# Designing a minibinder for a YCII-related domain

The target is a YCII-related domain-containing protein from Micrococcales.

Target sequence: MSDDGRPSNLTSPDERTTSPTTDRYDESEDDMPEDDLPETVWFALQHSRGPTVPAGTAVADDPGIAEHYAFLRRRLAAGQLVAAGPLADEPGAGLTVLAVDTLDEAERLATRDDQSVVAGVLTVRVRPWRVVLRGSAR

Starting minibinder sequence: SKWILGKFARYLKHVDRPLDKEELREISEVHLGIYRRAVKKATGKEPSPEEVEEVRKRMYAQIDEYLASQ

Computed backbone of the complex, before any changes:
């Protein structure tokens, strides 16, 4: 079974999220419709070990980490998950990339829907990521 | 059940923003959910309603003590 892990459509929806945006100069240029495709912005969720994991306990062994996996399954089922996994160079560190419409939605999902973050098993930093180039590597 | 009370105590020890009683109670319910699911995974059954209520009461006492110390 082959899937290459790319989102099903590389063409962005017509909505983009870059906050905060100030467009003071752009109304004067040649604003031609045929070149005005929305950029793709995804949201990187950078996770680290949280403060409620007992000293000497790996994050992966904390019972609350199951809530993070449940969060990821919900994002996958909703078609919002681009990719997720642990960062191999730091125990407890992880990266999840979401395809959602706004930073506010990404923040809400990351900090309210992920019960591992609510309970302090993980901390999270949410960062908008402008997808300038996308490869097809495995 | 004592491990989950220790986890919530660690949460309270590391709170770094203002939270009121209602918010802390909501967070305690997240901790209770973690407890219920972990017990079910380990034993095949959820804890009894009586066990859950005992843990809830103790977390509420932890919240009251925390707020009084602020």
């Amino acid at each position: 079974m082959s899937d290459d892990g790319r989102p099903s459509n590389l063409t962005s929806p017509d909505e983009r999220t870059t906050s905060p945006t100030t467009d003071r100069y752009d109304e004067s240029e040649d604003d031609m419709p045929e070149d005005d495709l929305p950029e793709t912005v995804w949201f990187a969720l950078q996770h680290s070990r949280g403060p409620t994991v007992p000293a000497g306990t790996a994050v992966a062994d904390d019972p609350g980490i199951a809530e993070h996996y449940a969060f990821l399954r919900r994002r996958l089922a909703a078609g919002q998950l681009v990719a997720a996994g642990p960062l191999a160079d730091e125990p407890g560190a992880g990266l999840t990339v979401l395809a959602v419409d706004t930073l506010d939605e990404a923040e809400r999902l990351a900090t309210r829907d992920d019960q591992s973050v609510v309970a302090g098993v993980l901390t999270v930093r949410v960062r908008p990521w402008r997808v300038v180039l996308r490869g097809s590597a495995r | 059940s004592k491990w989950i009370l220790g986890k919530f105590a660690r949460y309270l020890k590391h709170v770094d923003r203002p939270l009121d009683k209602e918010e802390l109670r909501e967070i305690s319910e997240v901790h209770l959910g973690i407890y219920r699911r972990a017990v079910k995974k380990a034993t095949g059954k959820e804890p009894s309603p009586e066990e859950v209520e005992e843990v809830r009461k103790r977390m509420y006492a932890q919240i009251d003590e925390y707020l009084a110390s602020q």

Every structure and outcome here is a computational prediction, not a laboratory measurement.

## Two binder helices and their charged contacts

We begin with H14→R and R37→L. H14, in the binder's first helix, rests against the target's loop residue P51; R37, in the second, forms a salt bridge with the target's E67 and a hydrogen bond with Q115. Could these mutations give a tighter predicted hold? No, a far looser one, with no reliable pose. Leucine can make neither polar contact, a plausible cost, though H14→R may share the blame. The starting design remains our template, the best design so far, on which each round builds.

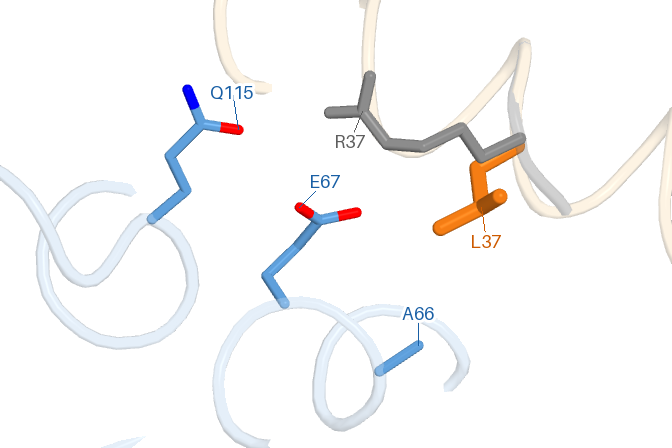
R37→L is overlaid on the earlier pose near target A66, E67 and Q115, with the old side chain gray, the new one orange and target residues blue. Dashes in these pictures mark polar contacts in a single prediction; the description keeps to bonds found in a majority of the models.

Now try K7→Y and I34→W. In helix 1, K7 hydrogen-bonds to the backbone of target T52 and pairs with D62; in helix 2, I34 lies against target G64 and E67. Is this a predicted upgrade or downgrade? A steep downgrade, and the binder cannot be placed with confidence. Tyrosine gives up the positive charge, while tryptophan may be too bulky beside the target helix.

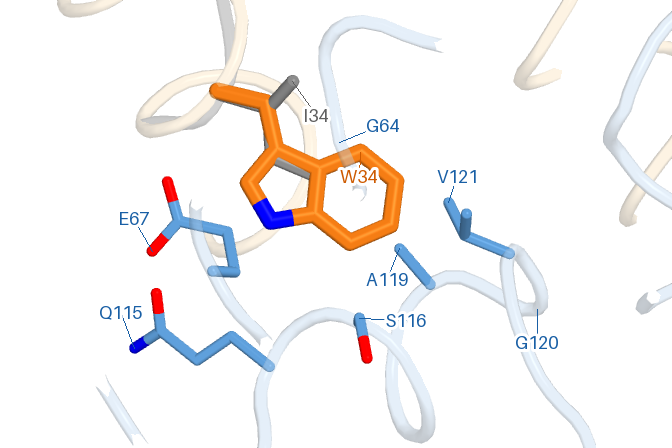
I34→W is overlaid on the earlier pose near target G64, E67, Q115 and A119.

What about K7→R with Y11→L? K7 links the target's T52 and D62, and Y11, one turn along, leans on T52. Should we expect a help, a hindrance or neither? A major hindrance, in the prediction. Yet R7 keeps the salt bridge, and both new residues reach T52. Elsewhere contacts come and go: binder R37 loses its bond to target Q115, and binder R17 approaches the like-charged target R112. Those shifts may contribute, but the cause is unclear.

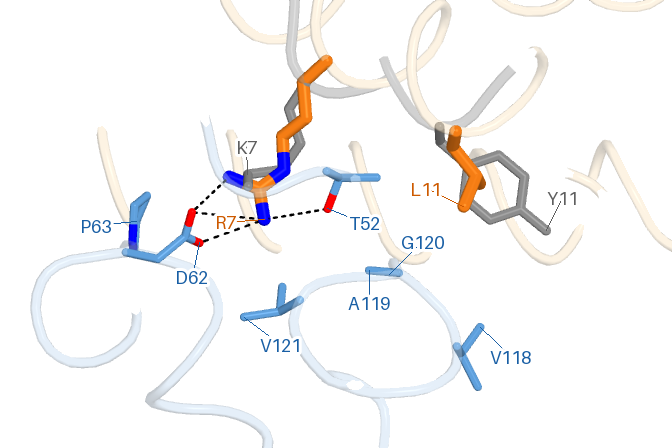
K7→R and Y11→L appear with target T52, D62, V118 and A119.

## The target loop around T52

Consider R10→K and Y11→D. Both original residues touch the target's T52; R10 also bonds to its backbone and lies against P54. Does the pair weaken or strengthen the modelled grip? It weakens it greatly, leaving no dependable pose. Lysine preserves the charge, so suspicion falls on aspartate, which may be costly to shield from water here, but this round cannot separate them.

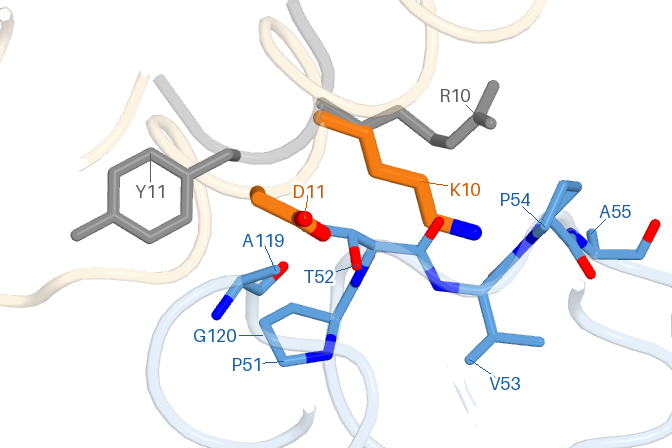
R10→K and Y11→D are overlaid on the earlier pose near target P51, T52, P54 and A119.

Take Y11→N and H14→M, replacing the rings that meet the target's T52 and P51, respectively. Is complex formation predicted to be favoured or disfavoured? Neither; it is about the same, and the template stays. M14 still covers P51, while N11 touches T52 and A119 and hydrogen-bonds to the backbone of target V118. Apparently neither ring is indispensable, and an amide at position 11 can reach a second part of the target.

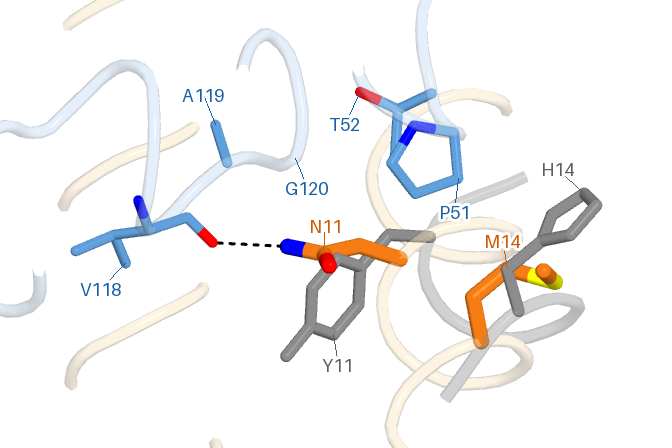
Y11→N and H14→M appear with target P51, T52, V118 and A119.

## Where helix 2 meets the target helices

Next come E26→V and V30→P. E26 has no lasting target contact, whereas V30 sits against the target's Q115 and V118. Can we order this variant without expecting to lose binding? No, predicted binding drops sharply, and no convincing pose emerges. Proline lacks the backbone NH that a helix needs, so it may distort helix 2 just where it meets the target.

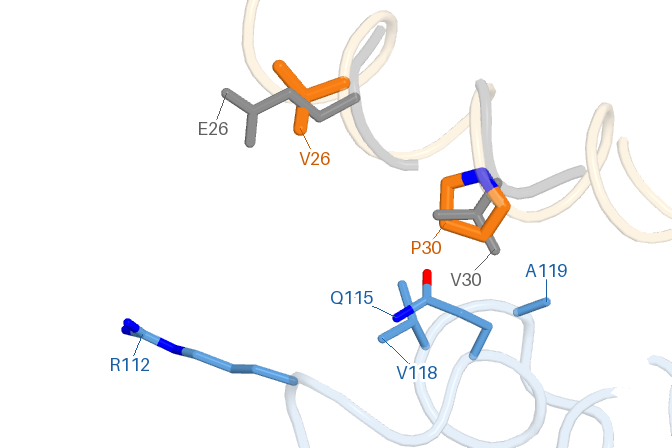
E26→V and V30→P appear with target R112, Q115, V118 and A119.

Farther along, try I34→D and A38→I. I34 covers the target's G64 and E67, and A38 only grazes P63. Could these give a tighter computed hold? No, a much looser one, without a trustworthy pose. Aspartate probably suits this spot poorly, replacing a nonpolar contact with a negative charge near E67. The larger residue at 38 may add crowding.

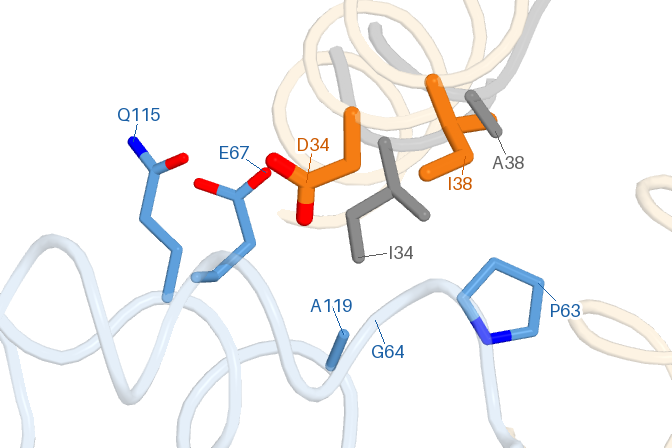
I34→D and A38→I are overlaid on the earlier pose near target P63, G64 and E67.

## Between T52 and the V118–A119 patch

Return to helix 1 for R10→E and Y11→F. R10 contacts the target's T52 and P54, including a backbone hydrogen bond to T52, which Y11 also touches. Upgrade or downgrade for predicted binding? An upgrade, and both mutations enter the template. E10 touches T52 without the hydrogen bond, F11 only brushes T52, V118 and A119, and binder K7 now rests on T52 too. These modest contacts do not readily explain the gain.

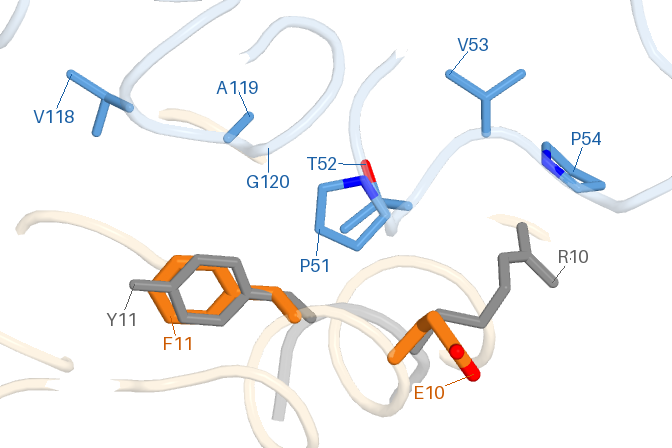
R10→E and Y11→F appear with target T52, P54, V118 and A119.

On that template, try F11→Q and K41→E. F11 makes only glancing contact with the target's T52, V118 and A119; K41, in helix 2, has no steady partner. What is your verdict: help, hindrance or neither? A predicted help, so both are carried forward. Q11 settles against T52 and A119 and hydrogen-bonds to the V118 backbone, as asparagine did earlier. That bridge is an attractive explanation, although E41, still without steady contact, could act through overall charge or helix stability.

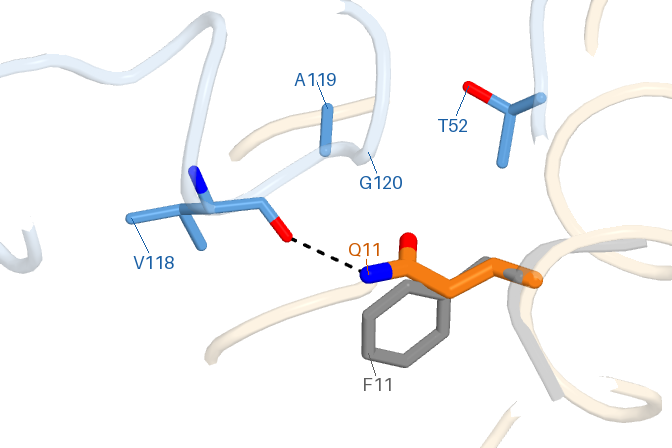
F11→Q appears with target T52, V118, A119 and G120.

Now apply Q11→G and V30→N. Q11 bridges the target's T52 and V118–A119 patch, and V30 meets Q115 and V118. Is the grip expected to weaken or strengthen? It weakens severely. G11 scarcely reaches T52, N30 retains only V118, and binder I34 slips off target P63 and G64. New contacts, including a salt bridge from binder E26 to target R112, do not compensate. Losing the bridge probably hurts, and both replacements are poor helix formers.

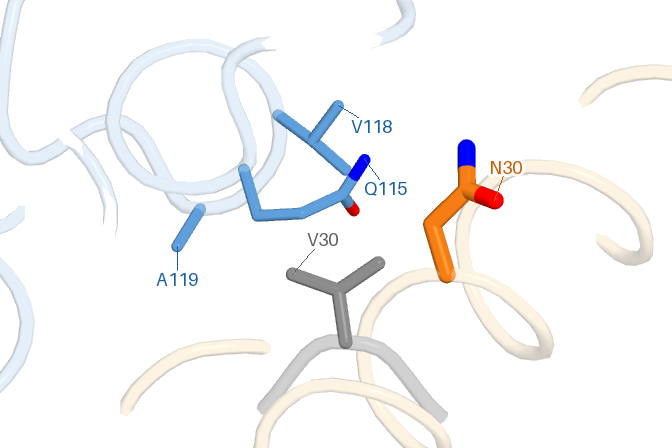
V30→N appears with target Q115, V118 and A119.

## The proline contacts and the acidic E67

How about E10→Y with H14→V? E10 now only skims the target's P51 and T52, while H14 lies on P51. Do the models favour or disfavour this complex relative to the template? They strongly disfavour it. Y10 meets T52 and V14 still meets P51, so the contacts offer little explanation. Valine's branching next to the backbone might unsettle the helix.

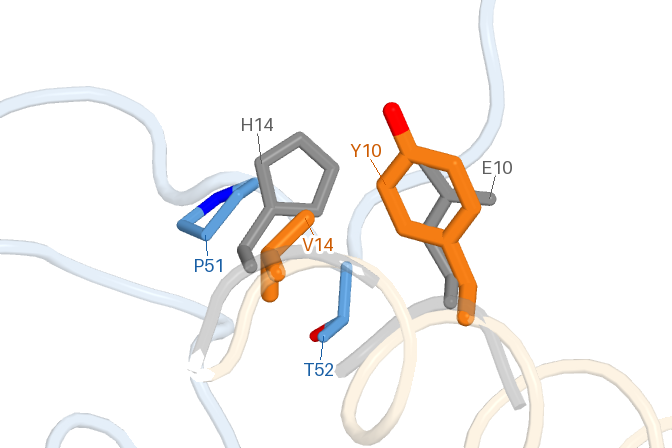
E10→Y and H14→V appear with target P51 and T52.

Consider E10→D and I34→E. E10 lightly touches the target's P51 and T52, and I34 covers P63, G64 and E67. Can we order this one and expect binding to survive? No, a large loss is predicted, with no credible pose. As with aspartate at 34, an acid near the target's E67 plausibly brings repulsion while sacrificing nonpolar contact. The shortened residue at 10 may contribute too.

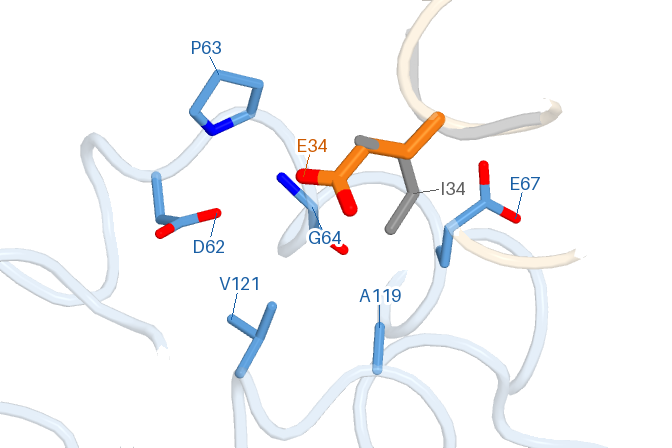
I34→E is overlaid on the earlier pose near target D62, P63, G64 and E67.

Next are R37→D and A38→K. R37 pairs with the target's E67, though it also lies near the positive R73, and A38 just reaches P63. Could moving the charges tighten the predicted hold? No, it loosens drastically, and the binder's placement becomes uncertain. Any relief near R73 is probably outweighed by setting an acid against E67, and lysine at 38 evidently provides no rescue.

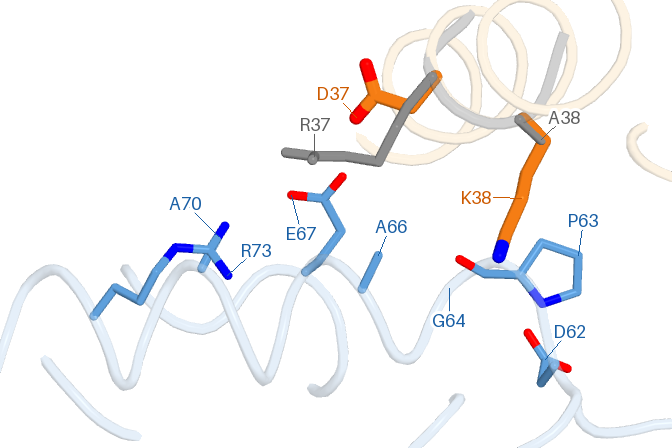
R37→D and A38→K are overlaid on the earlier pose near target P63, E67 and R73.

## The P51 loop and the Q115–A119 helix

Try E10→R, restoring the starting residue, together with V30→A. E10 grazes the target's P51 and T52; V30 rests on Q115 and V118. Is the variant a computed upgrade or downgrade? An upgrade, and both mutations join the template. R10 touches T52 and now bonds to the P51 backbone, while A30 contacts Q115, V118 and A119. Binder H31 gains a bond to the A119 backbone and binder E26 pairs with target R112, although I34 leaves E67. Small, helix-friendly alanine may let helix 2 sit closer, but we cannot divide the credit.

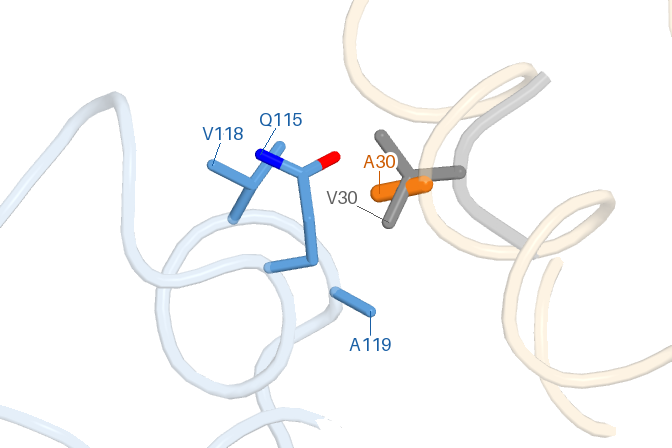
V30→A appears with target Q115, V118 and A119.

What of K7→T and H14→L? K7 rests on the target's T52, bonds to its backbone and pairs with D62; H14 covers P51. Would you predict a help, a hindrance or neither? The models call it a hindrance. L14 keeps P51, but T7 scarcely reaches T52 and makes neither polar contact. Binder H31 also loses its bond to target A119. Threonine, short and uncharged, probably cannot do lysine's job.

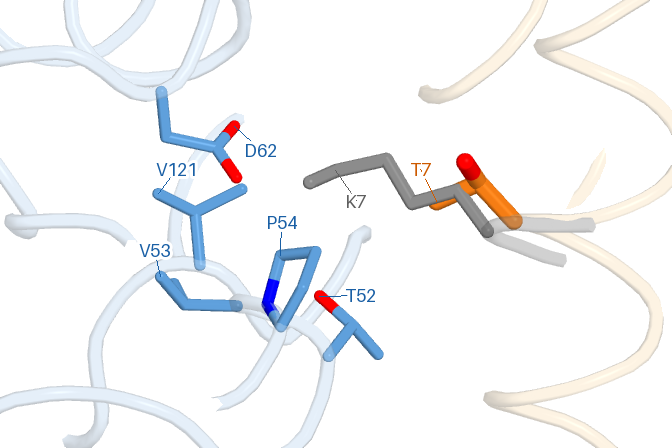
K7→T appears with target T52, P54 and D62.

Take R10→Y and R37→V. R10 bonds to the target's P51 backbone and touches T52, while R37 lies along E67 in a salt bridge. Does the predicted grip weaken or strengthen? It weakens substantially. Y10 rests on P51 without the hydrogen bond, and V37 only brushes target A66 and E67. Binder H14 loses P51, and H31 loses its bond to A119. Shedding polar anchors on both helices is a likely cause.

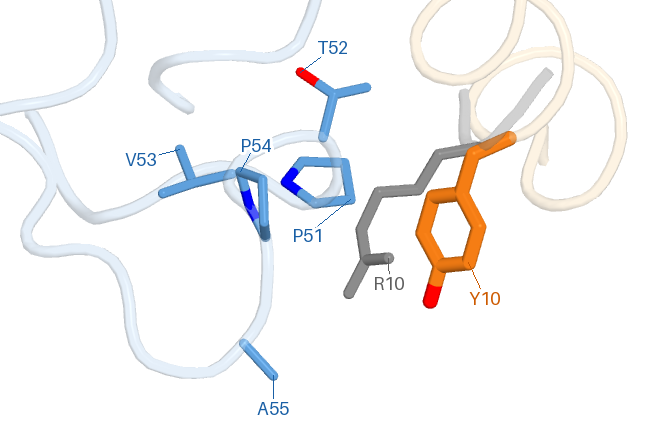
R10→Y appears with target P51, T52 and P54.

## The P63–G64 patch and the neighbouring loop

Now consider R10→Q and I34→P. R10 engages the target's P51 and T52, and I34 sits on P63 and G64. Is modelled complex formation favoured or disfavoured? Heavily disfavoured, with no well-defined pose. As at position 30, proline probably disrupts helix 2, which leaves us learning little about glutamine at 10.

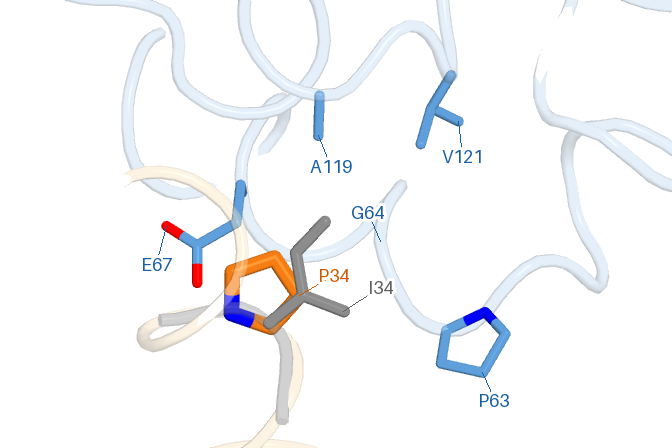
I34→P appears with target P63, G64 and E67.

Suppose we make K7→R and Q11→L. K7 links the target's T52 and D62, while Q11 touches T52 and A119 and bonds to the V118 backbone. Can we order it without worrying about predicted binding? No, binding is expected to fall steeply. R7 keeps both partners, and L11 touches T52 and A119 but cannot make the hydrogen bond. Binder H31 loses its bond to A119, and I34 leaves target P63. The missing bonds may matter, yet this same pairing also fared badly against Y11, which had no such bond. Arginine's bulk or leucine's shape may be involved.

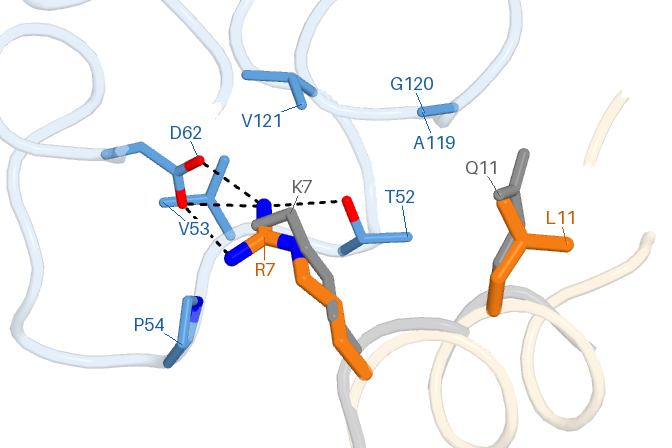
K7→R and Q11→L appear with target T52, D62 and A119.

Try R10→A and I34→T. R10 holds the target's P51 and T52, and I34 covers P63 and G64. Could smaller side chains give a tighter predicted hold? No, a looser one. T34 preserves both contacts, but A10 has no steady partner, and binder K7 no longer lies against T52. Reduced coverage of the loop is a plausible reason, though threonine's polarity may also cost something.

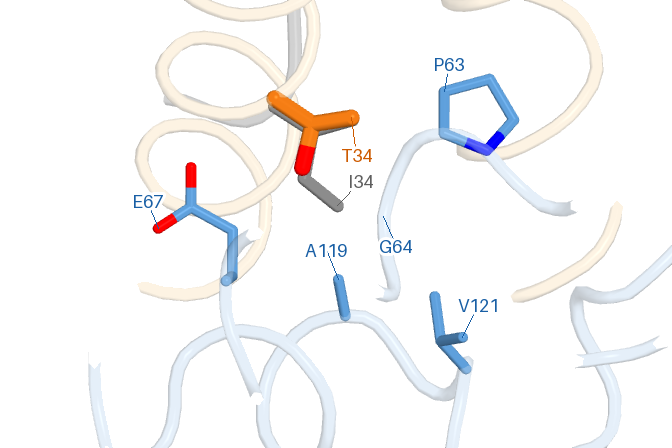
I34→T appears with target P63, G64 and E67.

## What this target wants from a binder

The best design is the template carrying Y11→Q, V30→A and K41→E, with arginine restored at position 10. It is predicted to bind far better than the start, with a confidently modelled interface.

Best design sequence: SKWILGKFARQLKHVDRPLDKEELREISEAHLGIYRRAVKEATGKEPSPEEVEEVRKRMYAQIDEYLASQ

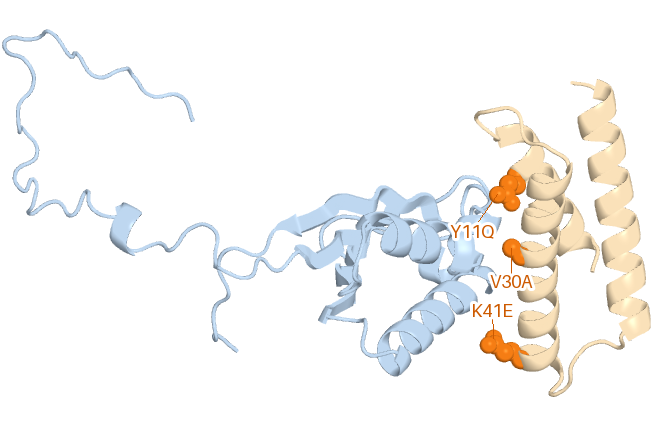
The whole final complex shows the target in pale blue, the binder in pale orange and side chains that differ from the start as orange spheres.

Because mutations came in pairs, each preference is an inference. On binder helix 1, the predictions favour lysine at 7 to join the target's T52 and D62, and glutamine at 11 to bridge T52 and A119 while bonding to the V118 backbone. Arginine at 10 reaches the P51 backbone, though glutamate also appears in improved designs. H14 covers target P51, with methionine tolerated in one pairing, and the untested W3 rests on P63.

On binder helix 2, they favour small alanine at 30 against the target's Q115, V118 and A119, nonpolar isoleucine at 34 on P63 and G64, and positive arginine at 37 facing E67. Binder H31 and E26 add polar links to the target's A119 backbone and R112.

The predictions argue against proline within helix 2, acids at 34 or 37, tryptophan at 34, glycine or aspartate at 11, and arginine at 7 paired with leucine at 11. Every variant that removes a salt bridge by replacing K7 or R37 is also predicted to bind less well.